Design notes: a 69-residue minibinder against a lipocalin-like domain

The target is the lipocalin-like domain-containing protein from Crepidotus variabilis.

Target sequence: MPTSDGYIKTTSSGSKFMAVFTINDTNYTFSGPLGGSSQPWNCNNASVTYKSRQKDLTSSRTFEGHVGPRKVRFQLENDVTITGTLDMPIHPPNSVSGTGSWTSNFEIKNAYED

Starting design, the first baseline: MIKLTKKDRKLFLRKQQKIHDQALELMDKVDDGGGSFEQINSIQSQFFKKLQRVVLEIVRRQRRRRRRQ

Structure prediction before any mutation:
């Protein structure tokens, strides 16, 4: 299954998150509210695992996840997984859930062509 | 294909982190009521537009370097 690198960060309140991944010079974001979250966190090193980026990294997707003590894991409803390493440990670990939304831009190469 | 120098990669990553933080600040203000999904999508779109500007800035720097050669 393909895996691509990125990062995840929560809002300062910890109530929402934004994950960004770069796949073949295209940026994908997955963002939304975090149910069950009580503190902000950050993963400067994260990965997304998927079967087909065009089919899987689209639309709104529900997820369930686990944060801490050193890692984050989101399991999306369509077998997509997002994992990351916490920059600062979280103790005790906690579960999160919600619905996120995927967005992507055009390929960055198209911005160069004049 | 454009190859980035180590300096250009560091600049891109620093600007990307700043734009990401700005997007998160806006998202923190979004209420969970009706229309919040559209507001989050708009913030994501603005994030991409700002990233495109960073890419264009890097291309302009590369063009200036080549002209001086």

Both the structures and the binding outcomes below were computed by a model; nothing was measured in the laboratory.

1. Trial 1 made a single mutation, Q16V, in the binder's first helix. The variant was far less likely to bind, by the model, and the baseline stayed. In the baseline, the binder's Gln16 hydrogen-bonded to the target's Tyr7 and lay against it. The model found no settled placement for Val16. Valine is nonpolar and its side chain cannot hydrogen-bond, so loss of the polar link to Tyr7 probably contributed.

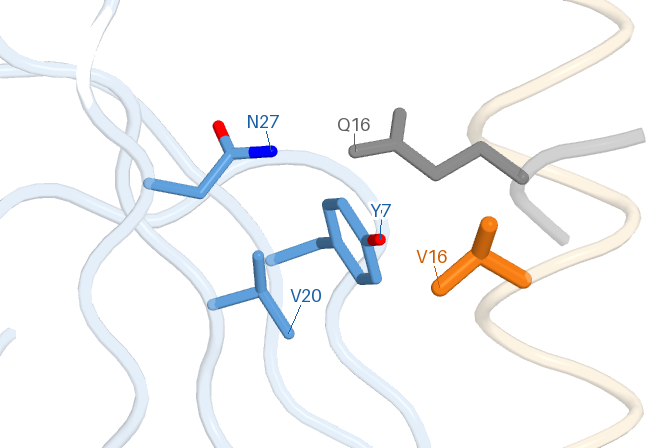
Q16V modelled on the earlier design's pose, with the old side chain gray, the new one orange, and the target's Tyr7, Val20 and Asn27 blue. Only one of the repeated predictions is pictured each time, with dashes for its possible hydrogen bonds; the text follows the consensus of the predictions, so the two can differ.

2. Trial 2 combined two mutations in the binder's second helix, Q44S and F47L. By the model, the pair was far less likely to bind, so the baseline was kept. The binder's Gln44 had hydrogen-bonded to the target's Thr29, Ser31 and Thr103 and to the backbone of Ser101, while Phe47 had packed against Met18, Val20 and Thr29. Neither replacement was placed with confidence. Both new side chains are smaller, which may have cost contact, but the trial cannot divide the loss between them.

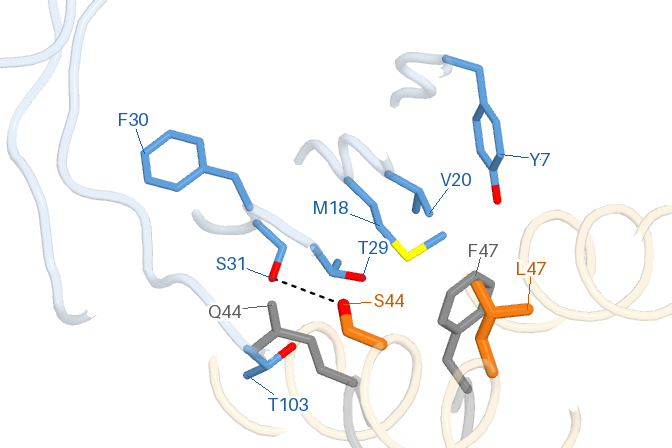
Q44S and F47L beside the target's Tyr7, Met18, Val20, Thr29, Phe30, Ser31 and Thr103.

3. Trial 3 also changed two second-helix residues, with F37Y and L56F. The model judged this version less likely to bind, and it was not carried forward. The binder's Phe37 had rested on the target's Ser60 and Ser101; Leu56 had only grazed Ala111. No reliable pose emerged for either new residue. Tyrosine adds a hydroxyl and phenylalanine adds bulk, but the contacts do not show which mutation did the harm, or how.

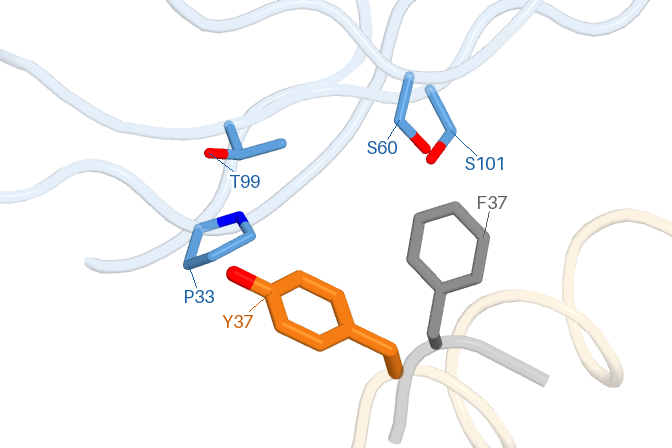
F37Y beside the target's Pro33, Ser60, Thr99 and Ser101.

4. Trial 4 paired Q44E with F48A, again in the second helix. It came out far less likely to bind, by the model, leaving the baseline unchanged. The binder's Gln44 held the hydrogen bonds described in trial 2. Phe48 covered a broad patch of the target: Asn27, Tyr28, Thr29, Thr103, Ser104 and Asn105. The new side chains had no dependable placement. Glutamate brings a negative charge and alanine removes most of the bulk at 48; either could have hurt, and the two were not separated.

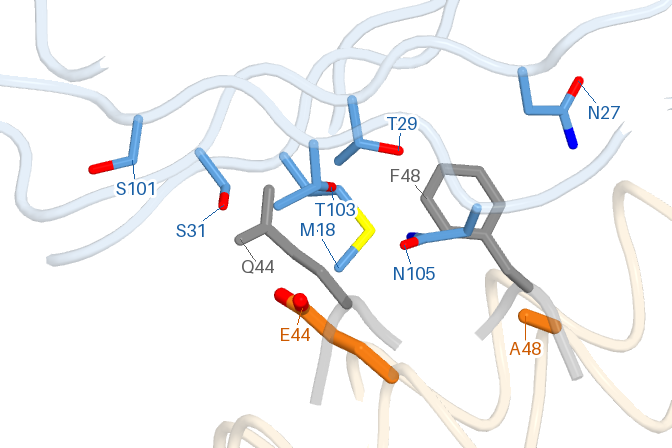
Q44E and F48A beside the target's Met18, Asn27, Thr29, Ser31, Ser101, Thr103 and Asn105.

5. Trial 5 tested D21A in the binder's first helix. This mutation made binding far less likely in the model's estimate, so the baseline stood. Asp21 had formed a salt bridge with the target's Lys9, pairing a negative side chain with a positive one. Alanine has no charge to offer, and the model could not place it confidently. The lost charge pairing is the likeliest explanation.

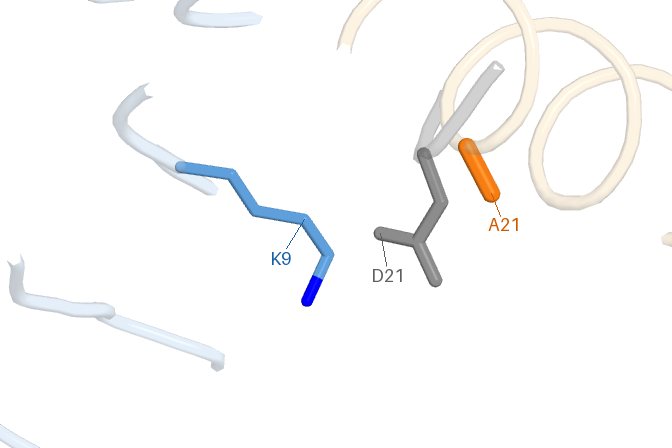
D21A beside the target's Lys9.

6. Trial 6 made the mutation D32Q, in the loop between the binder's helices. The variant was predicted less likely to bind and was set aside. The binder's Asp32 had made a salt bridge with the target's Lys16. Glutamine is polar but uncharged, and its position was left uncertain. It could not have replaced the salt bridge, which probably accounts for at least part of the drop.

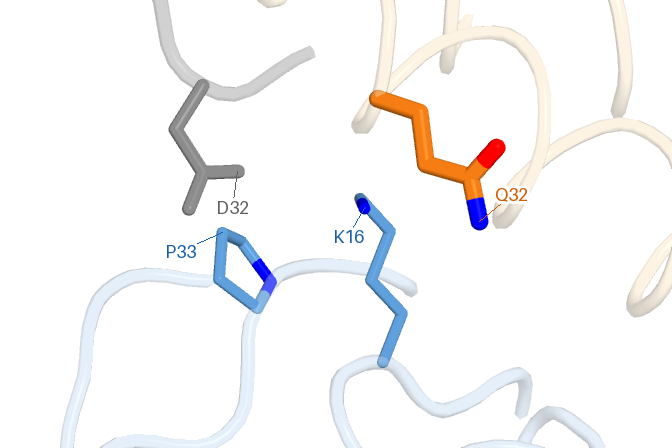
D32Q modelled on the earlier design's pose, beside the target's Lys16 and Pro33.

7. Trial 7 returned to position 48 in the second helix, this time with F48Q alone. By the model, the design became more likely to bind, and it was the new baseline. Phe48 had covered the patch described in trial 4. Gln48 still packed on the target's Asn27, Ser104 and Asn105, reached Ile108, and hydrogen-bonded to the Asn27 side chain and to the backbones of Asn27, Thr103 and Asn105. The binder's Lys49 gained contact with Ile108, while Asp28 lost its hydrogen bonds to Thr11 and to the backbone of Ser13. A polar side chain probably suited this largely polar patch better.

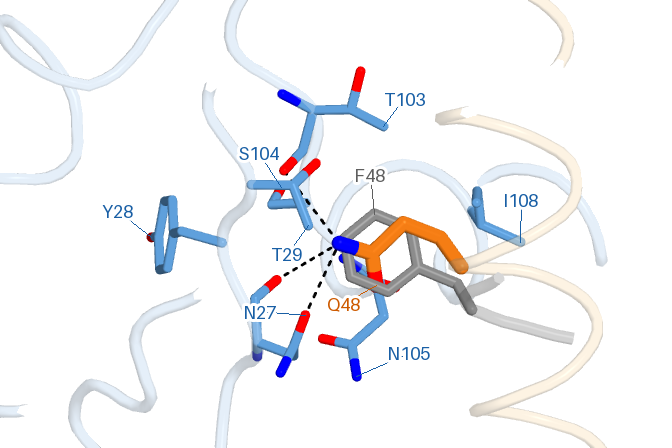
F48Q beside the target's Asn27, Tyr28, Thr29, Thr103, Ser104, Asn105 and Ile108.

8. Trial 8 joined S45E to Q48F, the latter restoring the starting residue at 48. The result was less likely to bind, by the model, and the baseline kept Ser45 and Gln48. Ser45 had made only marginal contact with the target's Thr103 and Ile108, whereas Gln48 held the hydrogen bonds gained in trial 7. Neither new side chain settled into a trustworthy position. Phenylalanine's side chain cannot make those hydrogen bonds, a plausible cost, though the added negative charge at 45 may also have mattered.

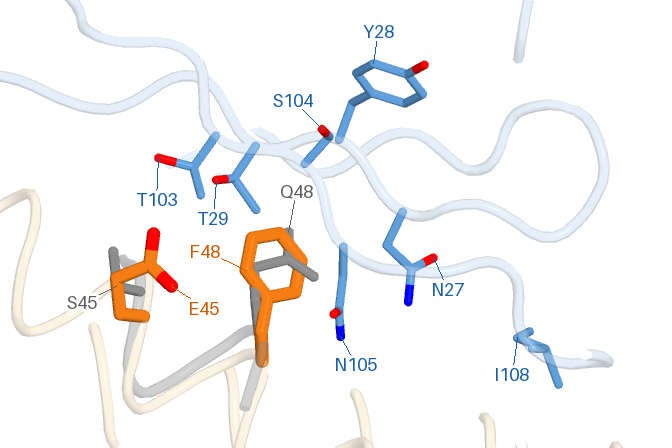
S45E and Q48F beside the target's Asn27, Tyr28, Thr29, Thr103, Ser104, Asn105 and Ile108.

9. Trial 9 changed two first-helix residues at once, L24Y and D28E. In the model's view, the double variant was far less likely to bind, and neither mutation was retained. The binder's Leu24 had packed against the target's Lys9, Thr10 and Thr11. Asp28 had touched Thr11 and hydrogen-bonded to Ser13. The model gave no firm pose for the replacements. Both are larger than the originals, and D28E keeps the negative charge, so size may have been the problem; which position suffered more is unknown.

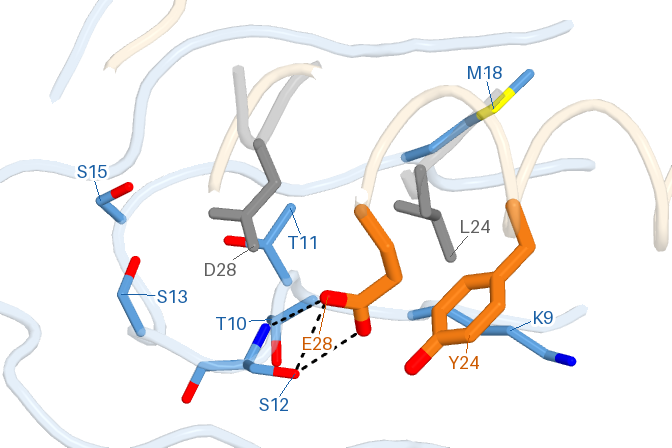
L24Y and D28E beside the target's Lys9, Thr10, Thr11, Ser12, Ser13, Ser15 and Met18.

10. Trial 10 made one mutation, M27E, near the end of the binder's first helix. It was far less likely to bind, by the model, and the baseline did not change. The side chain of Met27 had packed on the target's Met18 and Ser31, while the residue's backbone hydrogen-bonded to Lys16. Glu27 had no clear placement. A charged side chain is a poor substitute for a nonpolar one beside Met18, which may explain the result.

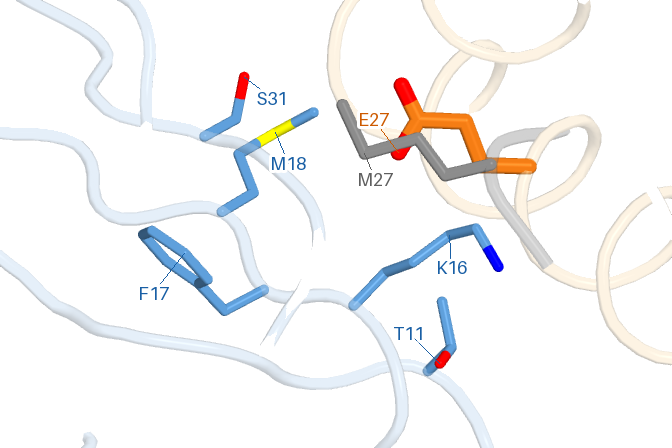
M27E beside the target's Thr11, Lys16, Phe17, Met18 and Ser31.

11. Trial 11 replaced a nonpolar residue in the second helix through L51R. The model rated the variant far less likely to bind, so Leu51 stayed in the baseline. Leu51 had packed on the target's Asn27, and Arg51 could not be positioned with confidence. Arginine is longer and positively charged, so it may not have fitted where leucine did. That single contact does not fully explain so large a fall.

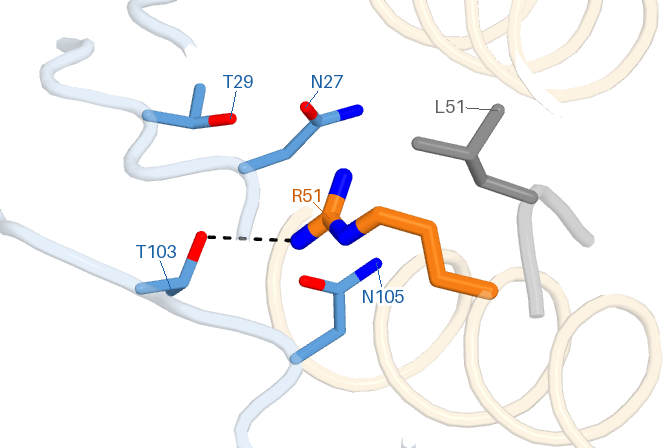
L51R beside the target's Asn27, Thr29, Thr103 and Asn105.

12. Trial 12 combined F12Y in the first helix with S45R in the second. The pair was more likely to bind, by the model, and both mutations entered the baseline. Phe12 had no steady contact with the target, and Tyr12 only skimmed Tyr112. Arg45 made slight contact with Thr103, where Ser45 had brushed both Thr103 and Ile108. Elsewhere, the binder's Phe37 packed on Ser101 and Lys49 lost Ile108. These small shifts do not explain the gain, nor assign it to one mutation.

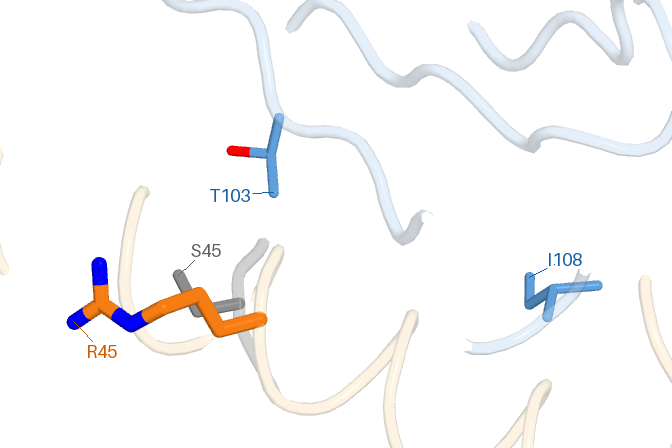
S45R beside the target's Thr103 and Ile108.

13. Trial 13 made R66H, toward the far end of the binder's second helix. Binding was about as likely as before, by the model, and Arg66 was retained. Neither Arg66 nor His66 held a steady contact with the target. A few contacts appeared elsewhere, from the binder's Ile2 to Ile108, Phe37 to Thr99, and Ile40 to Gly32, without a noticeable effect on the prediction. A position away from the interface would be expected to tolerate such a change.

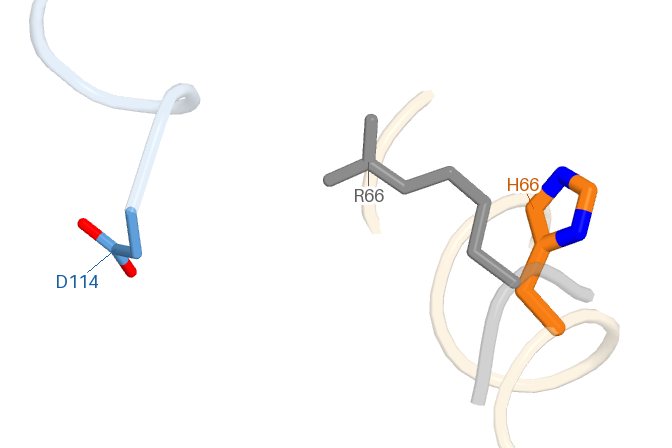
R66H beside the target's Asp114.

14. Trial 14 changed the binder's first residue, in a loop, with M1R. The new version was more likely to bind, by the model, and became the baseline. Met1 had barely met the target's Asp25 and Glu113; Arg1 came only marginally near Lys109. Met27 regained packing on Lys16, Ile40 reached Gly32, and Val55 touched Ile108. Since arginine and Lys109 are both positive, the direct contact gives no reason for the improvement, which remains unexplained.

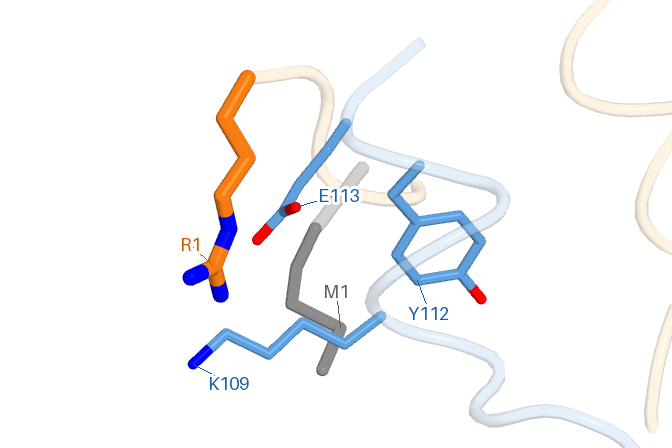
M1R, with the old binder laid onto the new pose, beside the target's Lys109, Tyr112 and Glu113.

15. Trial 15 brought together two first-helix mutations, K10A and Q17R. Together they made binding more likely, by the model, and both were carried forward. Position 10 had no steady contact with the target before or after. Gln17 had packed on Tyr7; Arg17 kept that contact and added hydrogen bonds to the side chain and backbone of Asn44. Phe37 also gained Gly100, Gln44 gained a hydrogen bond to Thr103, and Arg63 lost a salt bridge with Asp114. The new polar links at Asn44 may have helped, but K10A was not tested separately.

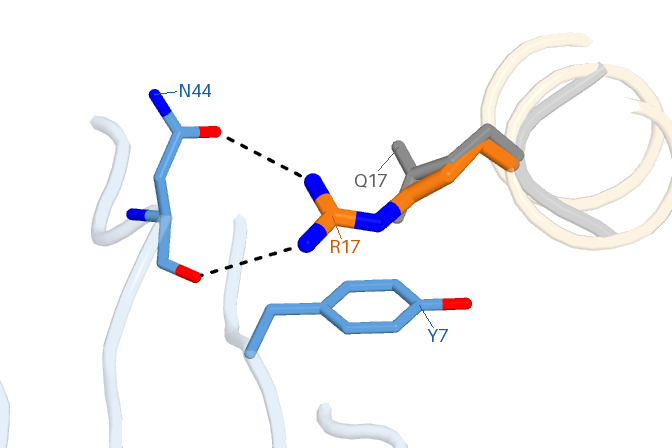
Q17R beside the target's Tyr7 and Asn44.

16. Trial 16 tested F47L by itself in the second helix. It was less likely to bind, by the model, so the baseline kept Phe47. Phe47 had packed on the target's Met18, Val20 and Thr29; Leu47 kept only Met18. Gln16 exchanged its hydrogen bond to Tyr7 for one to Thr22, Arg17 lost its hydrogen bond to the Asn44 backbone and came close to the like-charged Lys9, and Met27 no longer packed on Met18. A new salt bridge from Arg9 to Asp25 did not offset the loss. Leucine's smaller, non-aromatic side chain probably covered too little here.

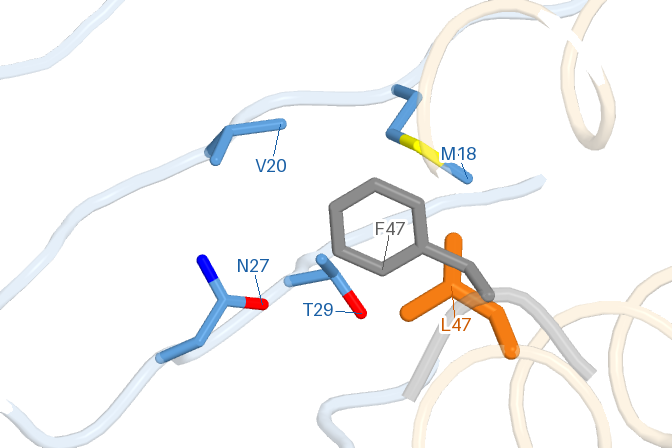
F47L beside the target's Met18, Val20, Asn27 and Thr29.

17. Trial 17 made K49R in the second helix. The model saw binding as essentially unchanged, and Lys49 remained in the baseline. Neither side chain had a steady contact with the target, although Gln44 gained packing on Met18. Both residues are positively charged, so a neutral outcome is unsurprising.

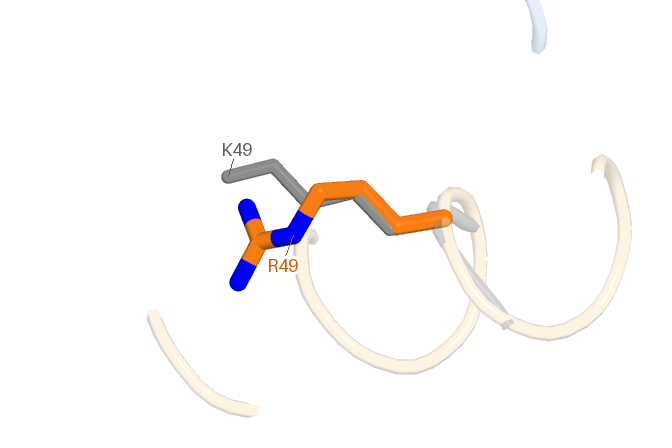
K49R, with no target residue close enough to be drawn.

18. Trial 18 put a charged residue at position 37 of the second helix with F37E. Binding was about equally likely, by the model, and the baseline retained Phe37. Phe37 had packed on the target's Thr99, Gly100 and Ser101, whereas Glu37 hydrogen-bonded to Ser60. Ile40 lost its contact with Pro33. The new polar contact may have compensated for the lost packing.

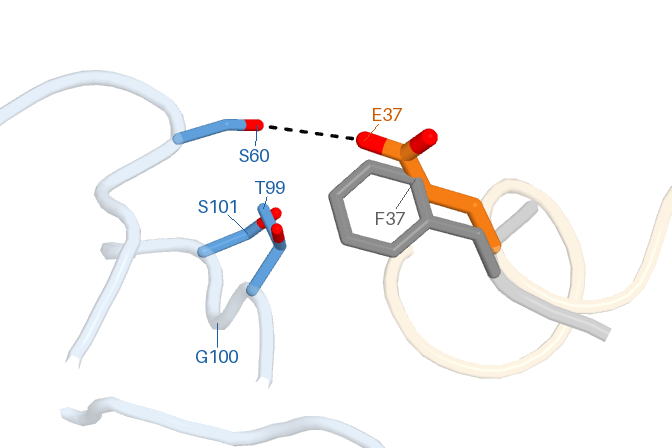
F37E beside the target's Ser60, Thr99, Gly100 and Ser101.

The best design overall was the baseline set in trial 15, carrying M1R, K10A, F12Y, Q17R, S45R and F48Q. It was far more likely to bind than the starting design, by the model.

Final design: RIKLTKKDRALYLRKQRKIHDQALELMDKVDDGGGSFEQINSIQRQFQKKLQRVVLEIVRRQRRRRRRQ

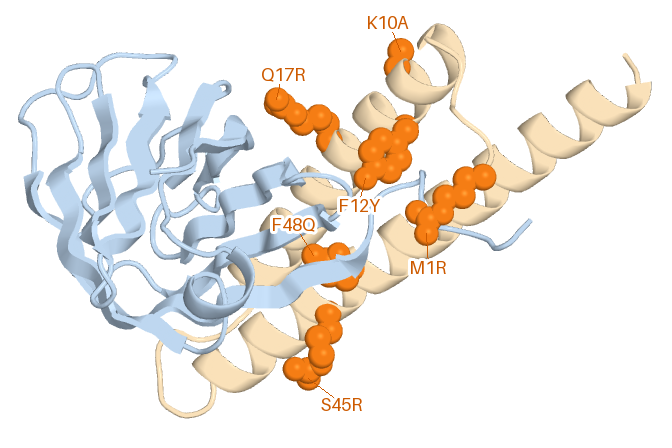
The whole final complex, with the target pale blue, the binder pale orange, and the side chains that differ from the start shown as orange spheres.

What this target wants from a binder, according to these predictions, is a mixture of charge, polarity and nonpolar packing, each in its place. The target's Lys9 and Lys16 favor acidic partners: the binder's Asp21 and Asp32 supplied them, and uncharged replacements fared worse. Near Tyr7, Gln16 was preferred to valine. Gln48 suited the polar patch around Asn27, Thr103 and Asn105 better than phenylalanine when changed alone.

Around Met18, the predictions favor nonpolar side chains, with the aromatic Phe47 preferred to leucine and Met27 to glutamate. Leu51, beside Asn27, should not become arginine. Gln44 appears valuable for its many hydrogen bonds, and Leu24 and Asp28 for their fit near Thr11 and Ser13, but those positions were changed only in pairs, so their separate worth is unsettled. Arg17's links to Asn44 are promising with the same reservation.

Positions 49 and 66 tolerated the changes tried, and 37 accepted glutamate as readily as phenylalanine, while tyrosine there was tested only alongside L56F. The gains that came with mutations at 1, 12 and 45 lack a clear contact-based reason, so they are weaker guides. The main things to avoid are removing the acids opposite the lysines, placing charge where Met27 or Leu51 packs, and trimming Phe47.